The binder covers a surface of bacterial S-adenosylmethionine decarboxylase proenzyme formed mostly by β-strands, where aromatic and aliphatic side chains lie among glutamates. It is a 93-residue minibinder that meets this surface with helices 1 and 3.

Target sequence: MEPVGHHYIAEGSGCNADAIGRVETVEQILVRAAEIAGVTVWSISFHRFSPNGVSGVVVISESHLSVHTWPEYGYVALDIFTCGNTAKPEAAVQYALKEFGASSMHITEVTRGLEEGDRQFFHSIVTWEELLPGKEGQKRAKPARRPRVKGRRRARAR

Starting binder: MSRRSRAAAEEERRIAAMARNVNQLRQILRQIARQLSPEDQAALREAFALADEIEARLRAPGGRVDEEVREIFRELRRAVLELQREVHRRAHQ

The two are predicted to dock like this:
């Protein structure tokens, strides 16, 4: 497999504080984002981030998704790295930030693992912003059930 | 404020954000243009043409950030990334 990958780094602003302050909600949204990206989830780890936020990671077959939230600022820091050209990481970013209720996002797309010369590697980048539909963001009625993805079982995918 | 007025204000904000996006990519294109070879000039002209097309669509009566504008913007992002790669490749030859 070639080492080329696509890494999206996104700031979500104006997010719904309740949605981004609940571990179960953030976990469900990130696992669904991985499904939308078309990647295989191996394991997950989501925890409270002091004082009120969530930190989490979704390990996928060839990369990851990660998230940190600051409900008191309505802010989400999200990144999604996928290898190859078949995954849809931009769609996953769009999904996750819309579900967090973001009113805007600021995105950097990084193409990584570009090789030139004698095994020298570099990346190229582009950054942009988007405004989302957005009075008060999307409200969530209640947290969804914990996703069925189990780290041990899914982490042993070949 | 009516629903129409709110929708128009929201669209004006979306247009302003897209205009900022396009302007940032034009600045990148101007910066790297000095480092590109003659072989890259057609691709550079095409990238500027994509930026021009977005702006023309947004300035037209009834212009808005619709799916066609978003597609052109994706093409512009790809063109910029490819040209940045060419600058880096030539620096390492």
């Amino acid at each position: 497999m070639e080492p080329v990958g696509h890494h999206y780094i996104a700031e979500g602003s104006g997010c719904n504080a309740d949605a981004i302050g609940r571990v179960e909600t953030v976990e469900q949204i990130l696992v669904r984002a991985a499904e939308i990206a078309g990647v295989t989830v191996w394991s997950i780890s989501f925890h409270r981030f002091s004082p009120n936020g969530v930190s989490g990671v979704v390990v996928i077959s060839e990369s990851h998704l990660s998230v940190h939230t600051w409900p008191e600022y309505g802010y989400v820091a999200l990144d999604i790295f996928t290898c190859g050209n078949t995954a849809k990481p931009e769609a996953a970013v769009q999904y996750a930030l819309k579900e967090f209720g973001a009113s805007s996002m600021h995105i950097t797309e990084v193409t990584r693992g570009l090789e030139e010369g004698d095994r020298q590697f570099f990346h190229s980048i582009v950054t942009w912003e988007e405004l989302l539909p957005g009075k008060e963001g999307q409200k969530r009625a209640k947290p969804a059930r914990r996703p069925r993805v189990k780290g041990r079982r899914r982490a042993r995918a070949r | 404020m009516s629903r129409r007025s709110r929708a128009a204000a929201e669209e004006e904000r979306r247009i302003a954000a897209m205009a900022r996006n396009v302007n940032q990519l034009r600045q990148i294109l101007r910066q790297i243009a000095r480092q590109l070879s003659p072989e890259d000039q057609a691709a550079l002209r095409e990238a500027f043409a994509l930026a021009d097309e977005i702006e023309a669509r947004l300035r037209a009566p009834g212009g808005r950030v619709d799916e066609e504008v978003r597609e052109i913007f994706r093409e512009l992002r790809r063109a910029v990334l490819e040209l940045q790669r060419e600058v880096h490749r030539r620096a390492h030859q």

All structures and binding effects described here are computed predictions, not experimental measurements. Each trial mutates the reference, which is the best binder up to that point.

## Trial 1: L25Y/Q84V/H88W

Binder L25 rests against target V126, Q84 hydrogen-bonds to the backbone of target I125, and H88 contacts target F122. Introduced into this binder, L25Y/Q84V/H88W is a large setback for predicted binding. No reliable pose emerges. Valine cannot make the glutamine's hydrogen bond, and the larger rings may crowd the interface, but these effects cannot be separated.

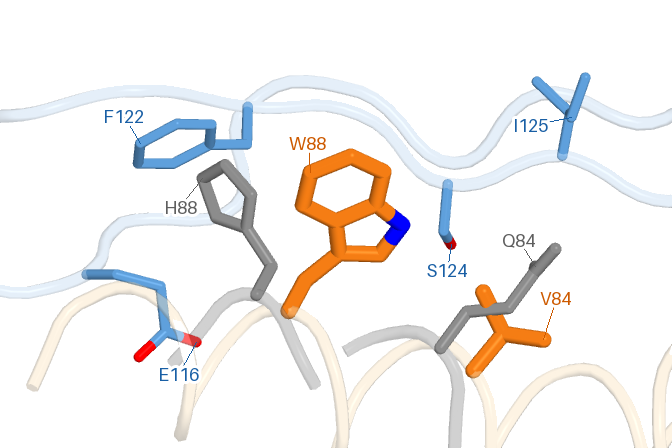
H88W and Q84V near target E116, F122, S124 and I125, with old side chains gray, new ones orange and target residues blue. Dashes in these pictures mark polar contacts in a single prediction; some don't hold up in repeat predictions, and the text doesn't count them.

## Trial 2: R77W

On binder helix 3, R77 forms salt bridges with target E90 and E109 and lies against V126 and W128. The binder bearing R77W is predicted to hold the target far less well than the reference. Its placement is uncertain. The likely cost is the lost charge pairing, perhaps compounded by a rigid ring replacing a flexible chain.

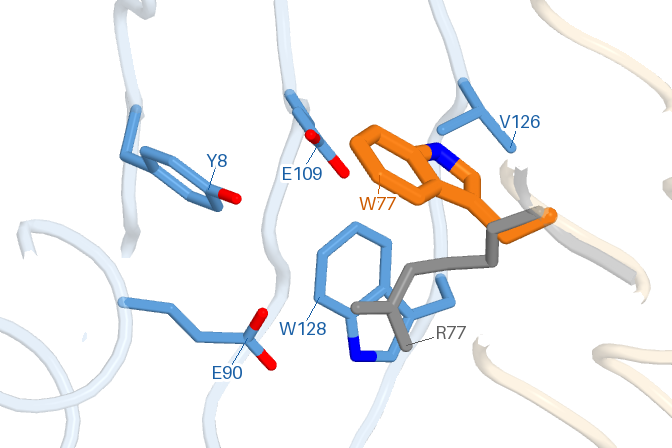
R77W laid onto the reference pose, with target Y8, E90, E109, V126 and W128.

## Trial 3: N21V/R78M/H88W

Binder N21 touches target W128 and E129 and hydrogen-bonds to the E129 backbone. Binder R78 pairs with target E109, and H88 meets target F122. N21V/R78M/H88W registers as a large predicted regression from the reference. The complex cannot be modelled with confidence. Losing the polar interactions may matter, although H88W, shared with trial 1, could also contribute.

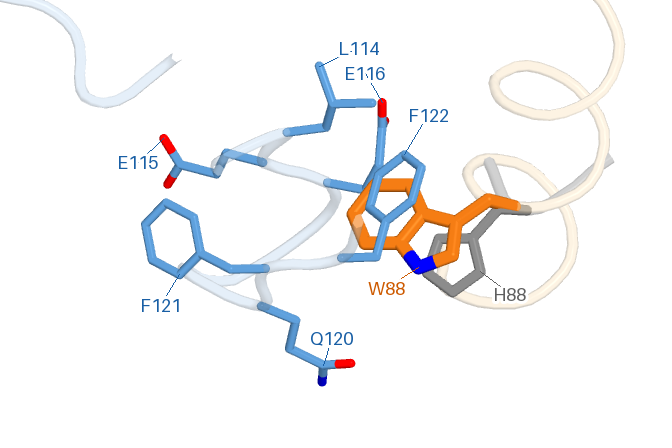
H88W laid onto the reference pose, near target L114, E116, Q120 and F122.

## Trial 4: A17V

On binder helix 1, A17 sits against target E129 and L131. The A17V change helps predicted binding and is carried forward. Valine keeps both partners, and its branched side chain probably fills the space beside them more completely. Elsewhere, binder R13 now reaches target L131, and binder H92 reaches target E116.

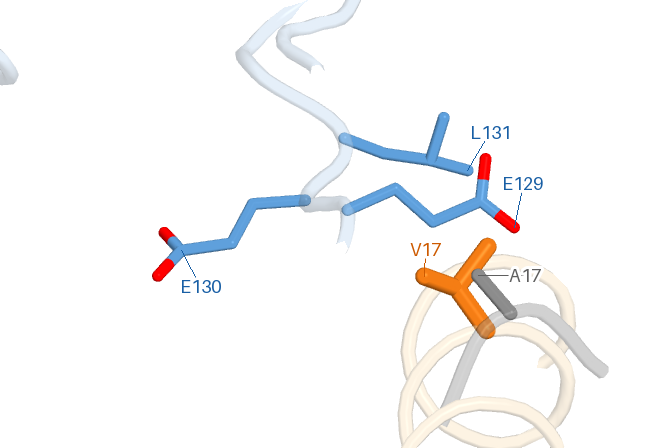
A17V with target E129, E130 and L131.

## Trial 5: R85W

In the new reference, R85 on helix 3 lies against target L114 and F122. With R85W, binding is expected to increase greatly, and the mutation is retained. Tryptophan keeps those contacts and adds target E115 and E116, suggesting that its broad ring covers the patch better. Binder Q84 also gains a hydrogen bond to target S124, while the recent binder R13 and H92 contacts disappear.

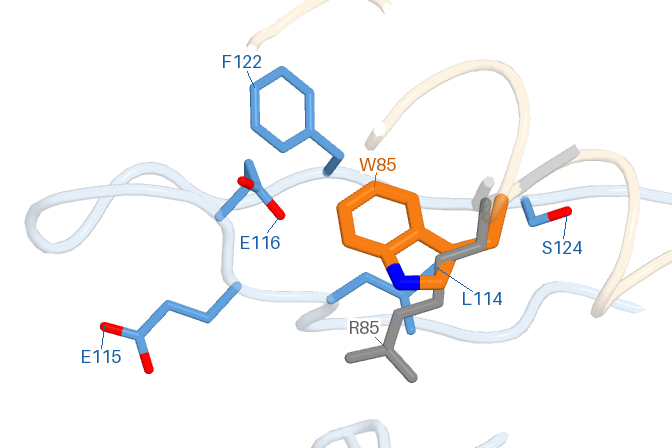
R85W with target L114, E115, E116, F122 and S124.

## Trial 6: F73V

On binder helix 3, F73 contacts target W128. The predicted consequence of F73V is greatly weakened binding. Valine makes no lasting target contact, probably because it is too short to replace the aromatic ring. Binder Q84 also loses its hydrogen bonds, and a new one between binder R78 and target Y8 does not compensate.

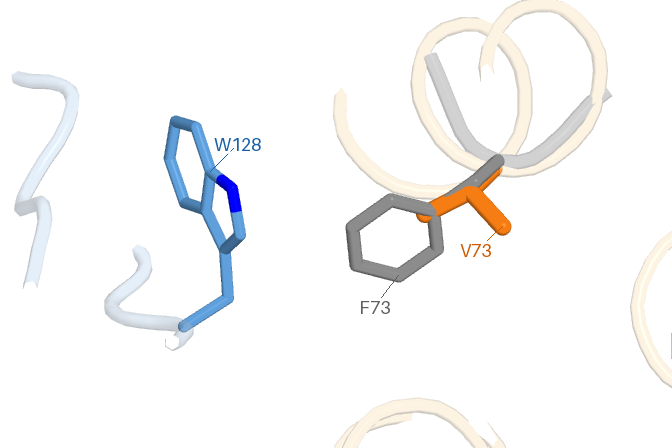
F73V with target W128.

## Trial 7: R14L/R77M/W85L

Binder R14 touches target L131, R77 bridges target E90 and E109, and W85 covers the patch around target L114 and F122. Introduced together, R14L/R77M/W85L is a major setback for computed binding. No dependable pose is found. Removing the charge at 77 and the ring at 85 plausibly hurts, though no single mutation can be blamed.

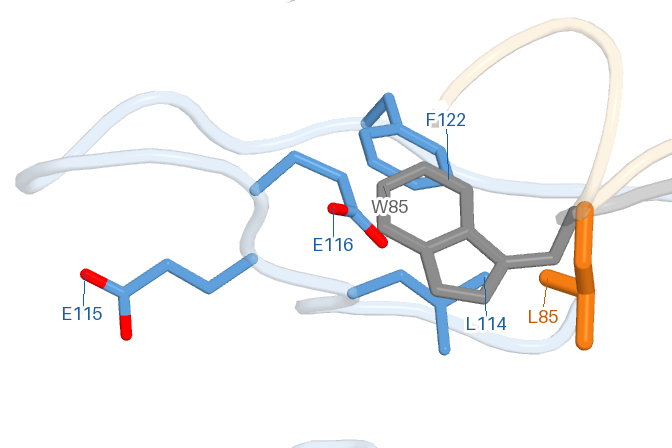
W85L with target L114, E115, E116 and F122.

## Trial 8: Q84H

On binder helix 3, Q84 hydrogen-bonds to target S124 and the I125 backbone. The binder bearing Q84H is modelled as binding less well than the reference. Histidine only grazes these residues. Although polar, its ring probably cannot place a donor and acceptor where the flexible glutamine does.

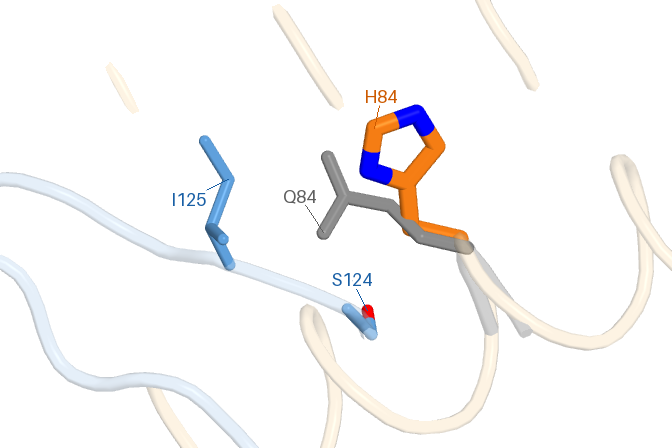
Q84H with target S124 and I125.

## Trial 9: Q24M/F73T/R89L

Binder Q24 brushes target T127, F73 meets target W128, and R89 rests on target E116. Q24M/F73T/R89L marks a steep predicted regression from the reference. The binding pose is unresolved. Loss of the F73 ring would fit trial 6, but the other mutations may share responsibility.

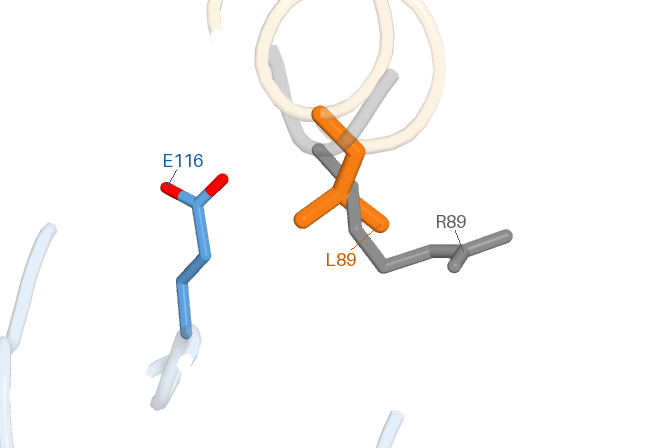
R89L with target E116.

## Trial 10: R77I

Binder R77 combines salt bridges to target E90 and E109 with packing against V126 and W128. The R77I change severely hurts predicted binding. Isoleucine preserves the packing but loses the salt bridges, while binder V80 replaces L25 against target V126. Together with the tryptophan and methionine variants, this suggests that nonpolar contact cannot substitute for positive charge here.

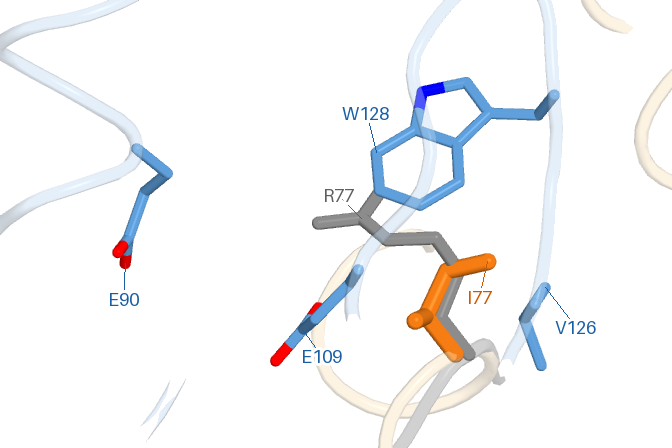
R77I with target E90, E109, V126 and W128.

## Trial 11: L81S

On binder helix 3, L81 nestles among target E109, S124, I125 and V126, and its backbone hydrogen-bonds to S124. With L81S, binding is expected to fall sharply. Serine keeps the backbone bond and adds hydrogen bonds to target T111 and S124, but the packing disappears, as does the bond from binder Q84 to target I125. Hydrophobic bulk appears to be worth more here than added polar contacts.

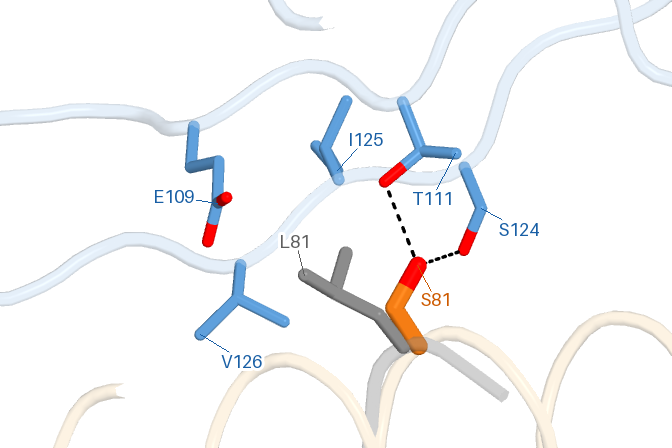
L81S with target E109, T111, S124, I125 and V126.

## Trial 12: A8R/H88Q/H92R

Binder A8 on helix 1 has no stable target contact, while H88 and H92 on helix 3 both touch target F122. The predicted consequence of A8R/H88Q/H92R is strengthened binding, and all three mutations join the reference.

Binder R8 remains unengaged, Q88 skims target H123 and S124, and R92 contacts target F122. Binder R78 gains a hydrogen bond to target Y8 and packing against E109, while binder L25 leaves target V126. Extra positive charge may suit this glutamate-rich surface, but the contacts single out no mutation as the cause.

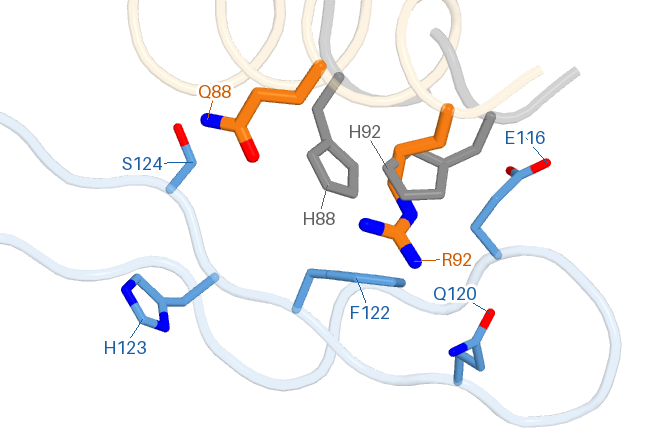
H92R and H88Q with target E116, Q120, F122, H123 and S124.

## Trial 13: R14H/N21L/R78K

Binder R14 contacts target L131, N21 touches target W128 and bonds to the E129 backbone, and R78 engages target H6, Y8 and E109. In this binder, R14H/N21L/R78K is a large setback for predicted binding. No trustworthy pose results. As in trial 3, the N21 amide and R78 guanidinium are lost together, so either could matter, as could R14.

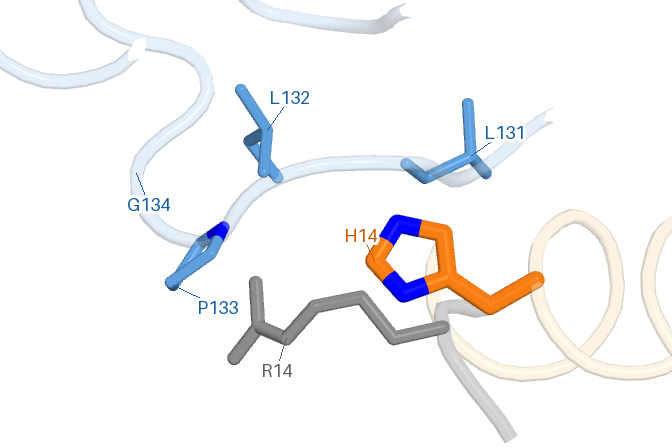
R14H with target L131, L132, P133 and G134.

## Trial 14: R13E

On binder helix 1, R13 makes only glancing contact with target L131. The binder bearing R13E is predicted to bind about as well as the reference, which stays unchanged. Glutamate touches L131 just as lightly, so the position is probably too peripheral for charge reversal to matter.

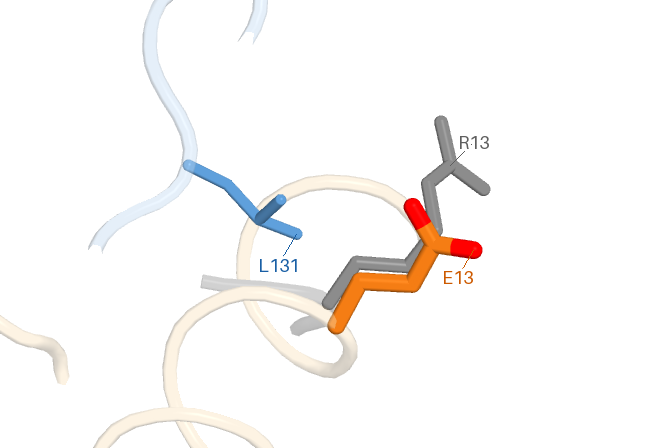
R13E with target L131.

## Trial 15: Q24S

On binder helix 1, Q24 scarcely reaches target T127. Q24S shows essentially no predicted change from the reference and is not adopted. Serine has no persistent target contact, suggesting that the glutamine contributes little.

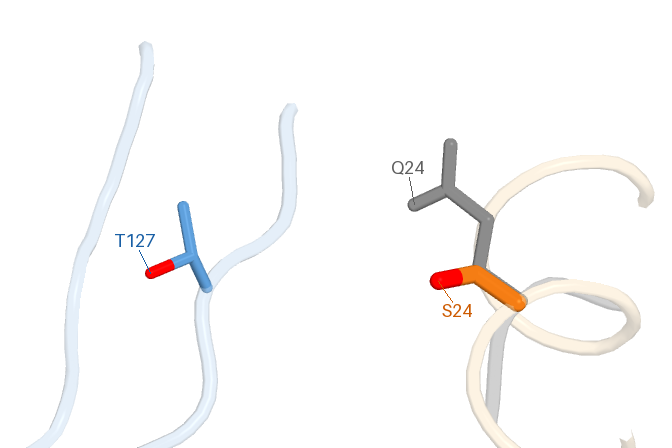
Q24S with target T127.

## Trial 16: Q84H

In the reference that now includes A8R/H88Q/H92R, binder Q84 still bonds to target S124 and the I125 backbone. The Q84H change again hurts predicted binding. Histidine makes only faint contact, although binder L25 returns to target V126. The repeat supports the inference that glutamine's hydrogen-bond geometry matters.

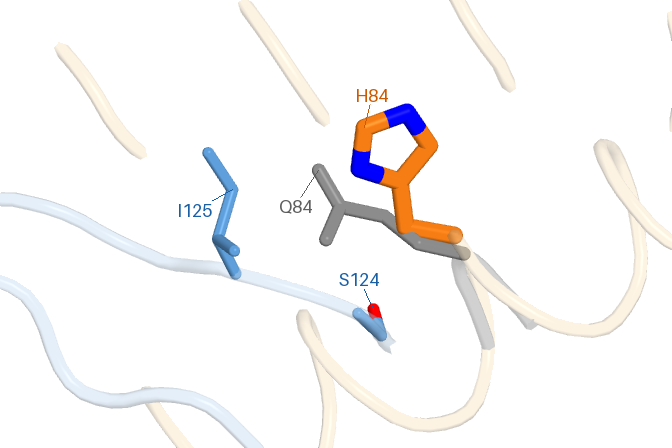
Q84H beside target S124 and I125.

## Trial 17: W85I

Binder W85 spans target L114, E116 and F122. With W85I, binding is expected to decrease relative to the reference. Isoleucine retains only L114. Binder R78 also loses its interactions with target Y8 and E109, while binder R92 gains contact with target E116. Hydrophobicity alone seems insufficient without the reach of the ring.

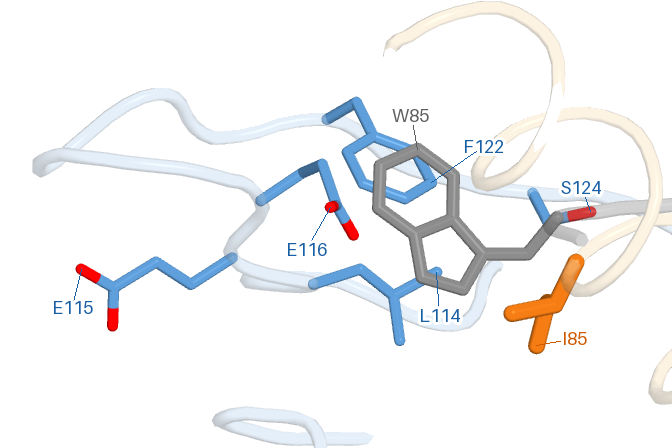
W85I with target L114, E115, E116, F122 and S124.

## Final design and target preferences

The best design carries A8R/A17V/R85W/H88Q/H92R. It is predicted to bind far better than the starting binder, and its interface is modelled with confidence.

Final binder: MSRRSRARAEEERRIAVMARNVNQLRQILRQIARQLSPEDQAALREAFALADEIEARLRAPGGRVDEEVREIFRELRRAVLELQWEVQRRARQ

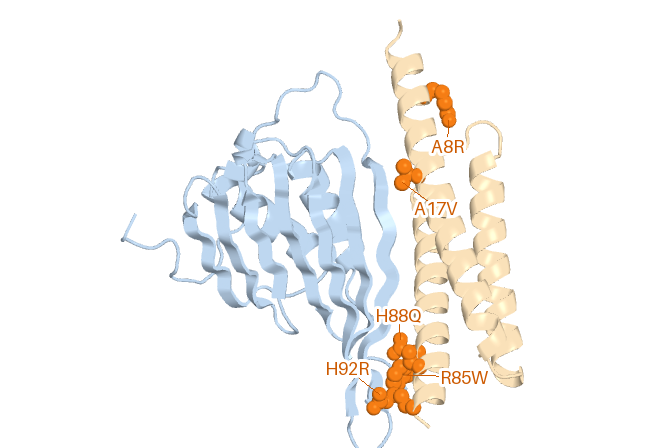
The final complex, with the target pale blue, the binder pale orange and side chains that differ from the start as orange spheres.

The predictions favor an interface carried mainly by binder helix 3. They call for an aromatic ring at 73 against target W128, arginine at 77 pairing with target E90 and E109, and leucine at 81 against the strand around target I125. They also favor glutamine at 84 to hydrogen-bond with that strand, and tryptophan at 85 across target L114, E116 and F122.

On binder helix 1, valine is preferred to alanine at 17, while positions 13 and 24 tolerate the substitutions tried. Keeping binder N21 and R78 and including A8R/H88Q/H92R are supported only by combined mutations. The predictions argue against removing the charge at 77, shrinking the side chains at 73, 81 or 85, and giving up the amide at 84.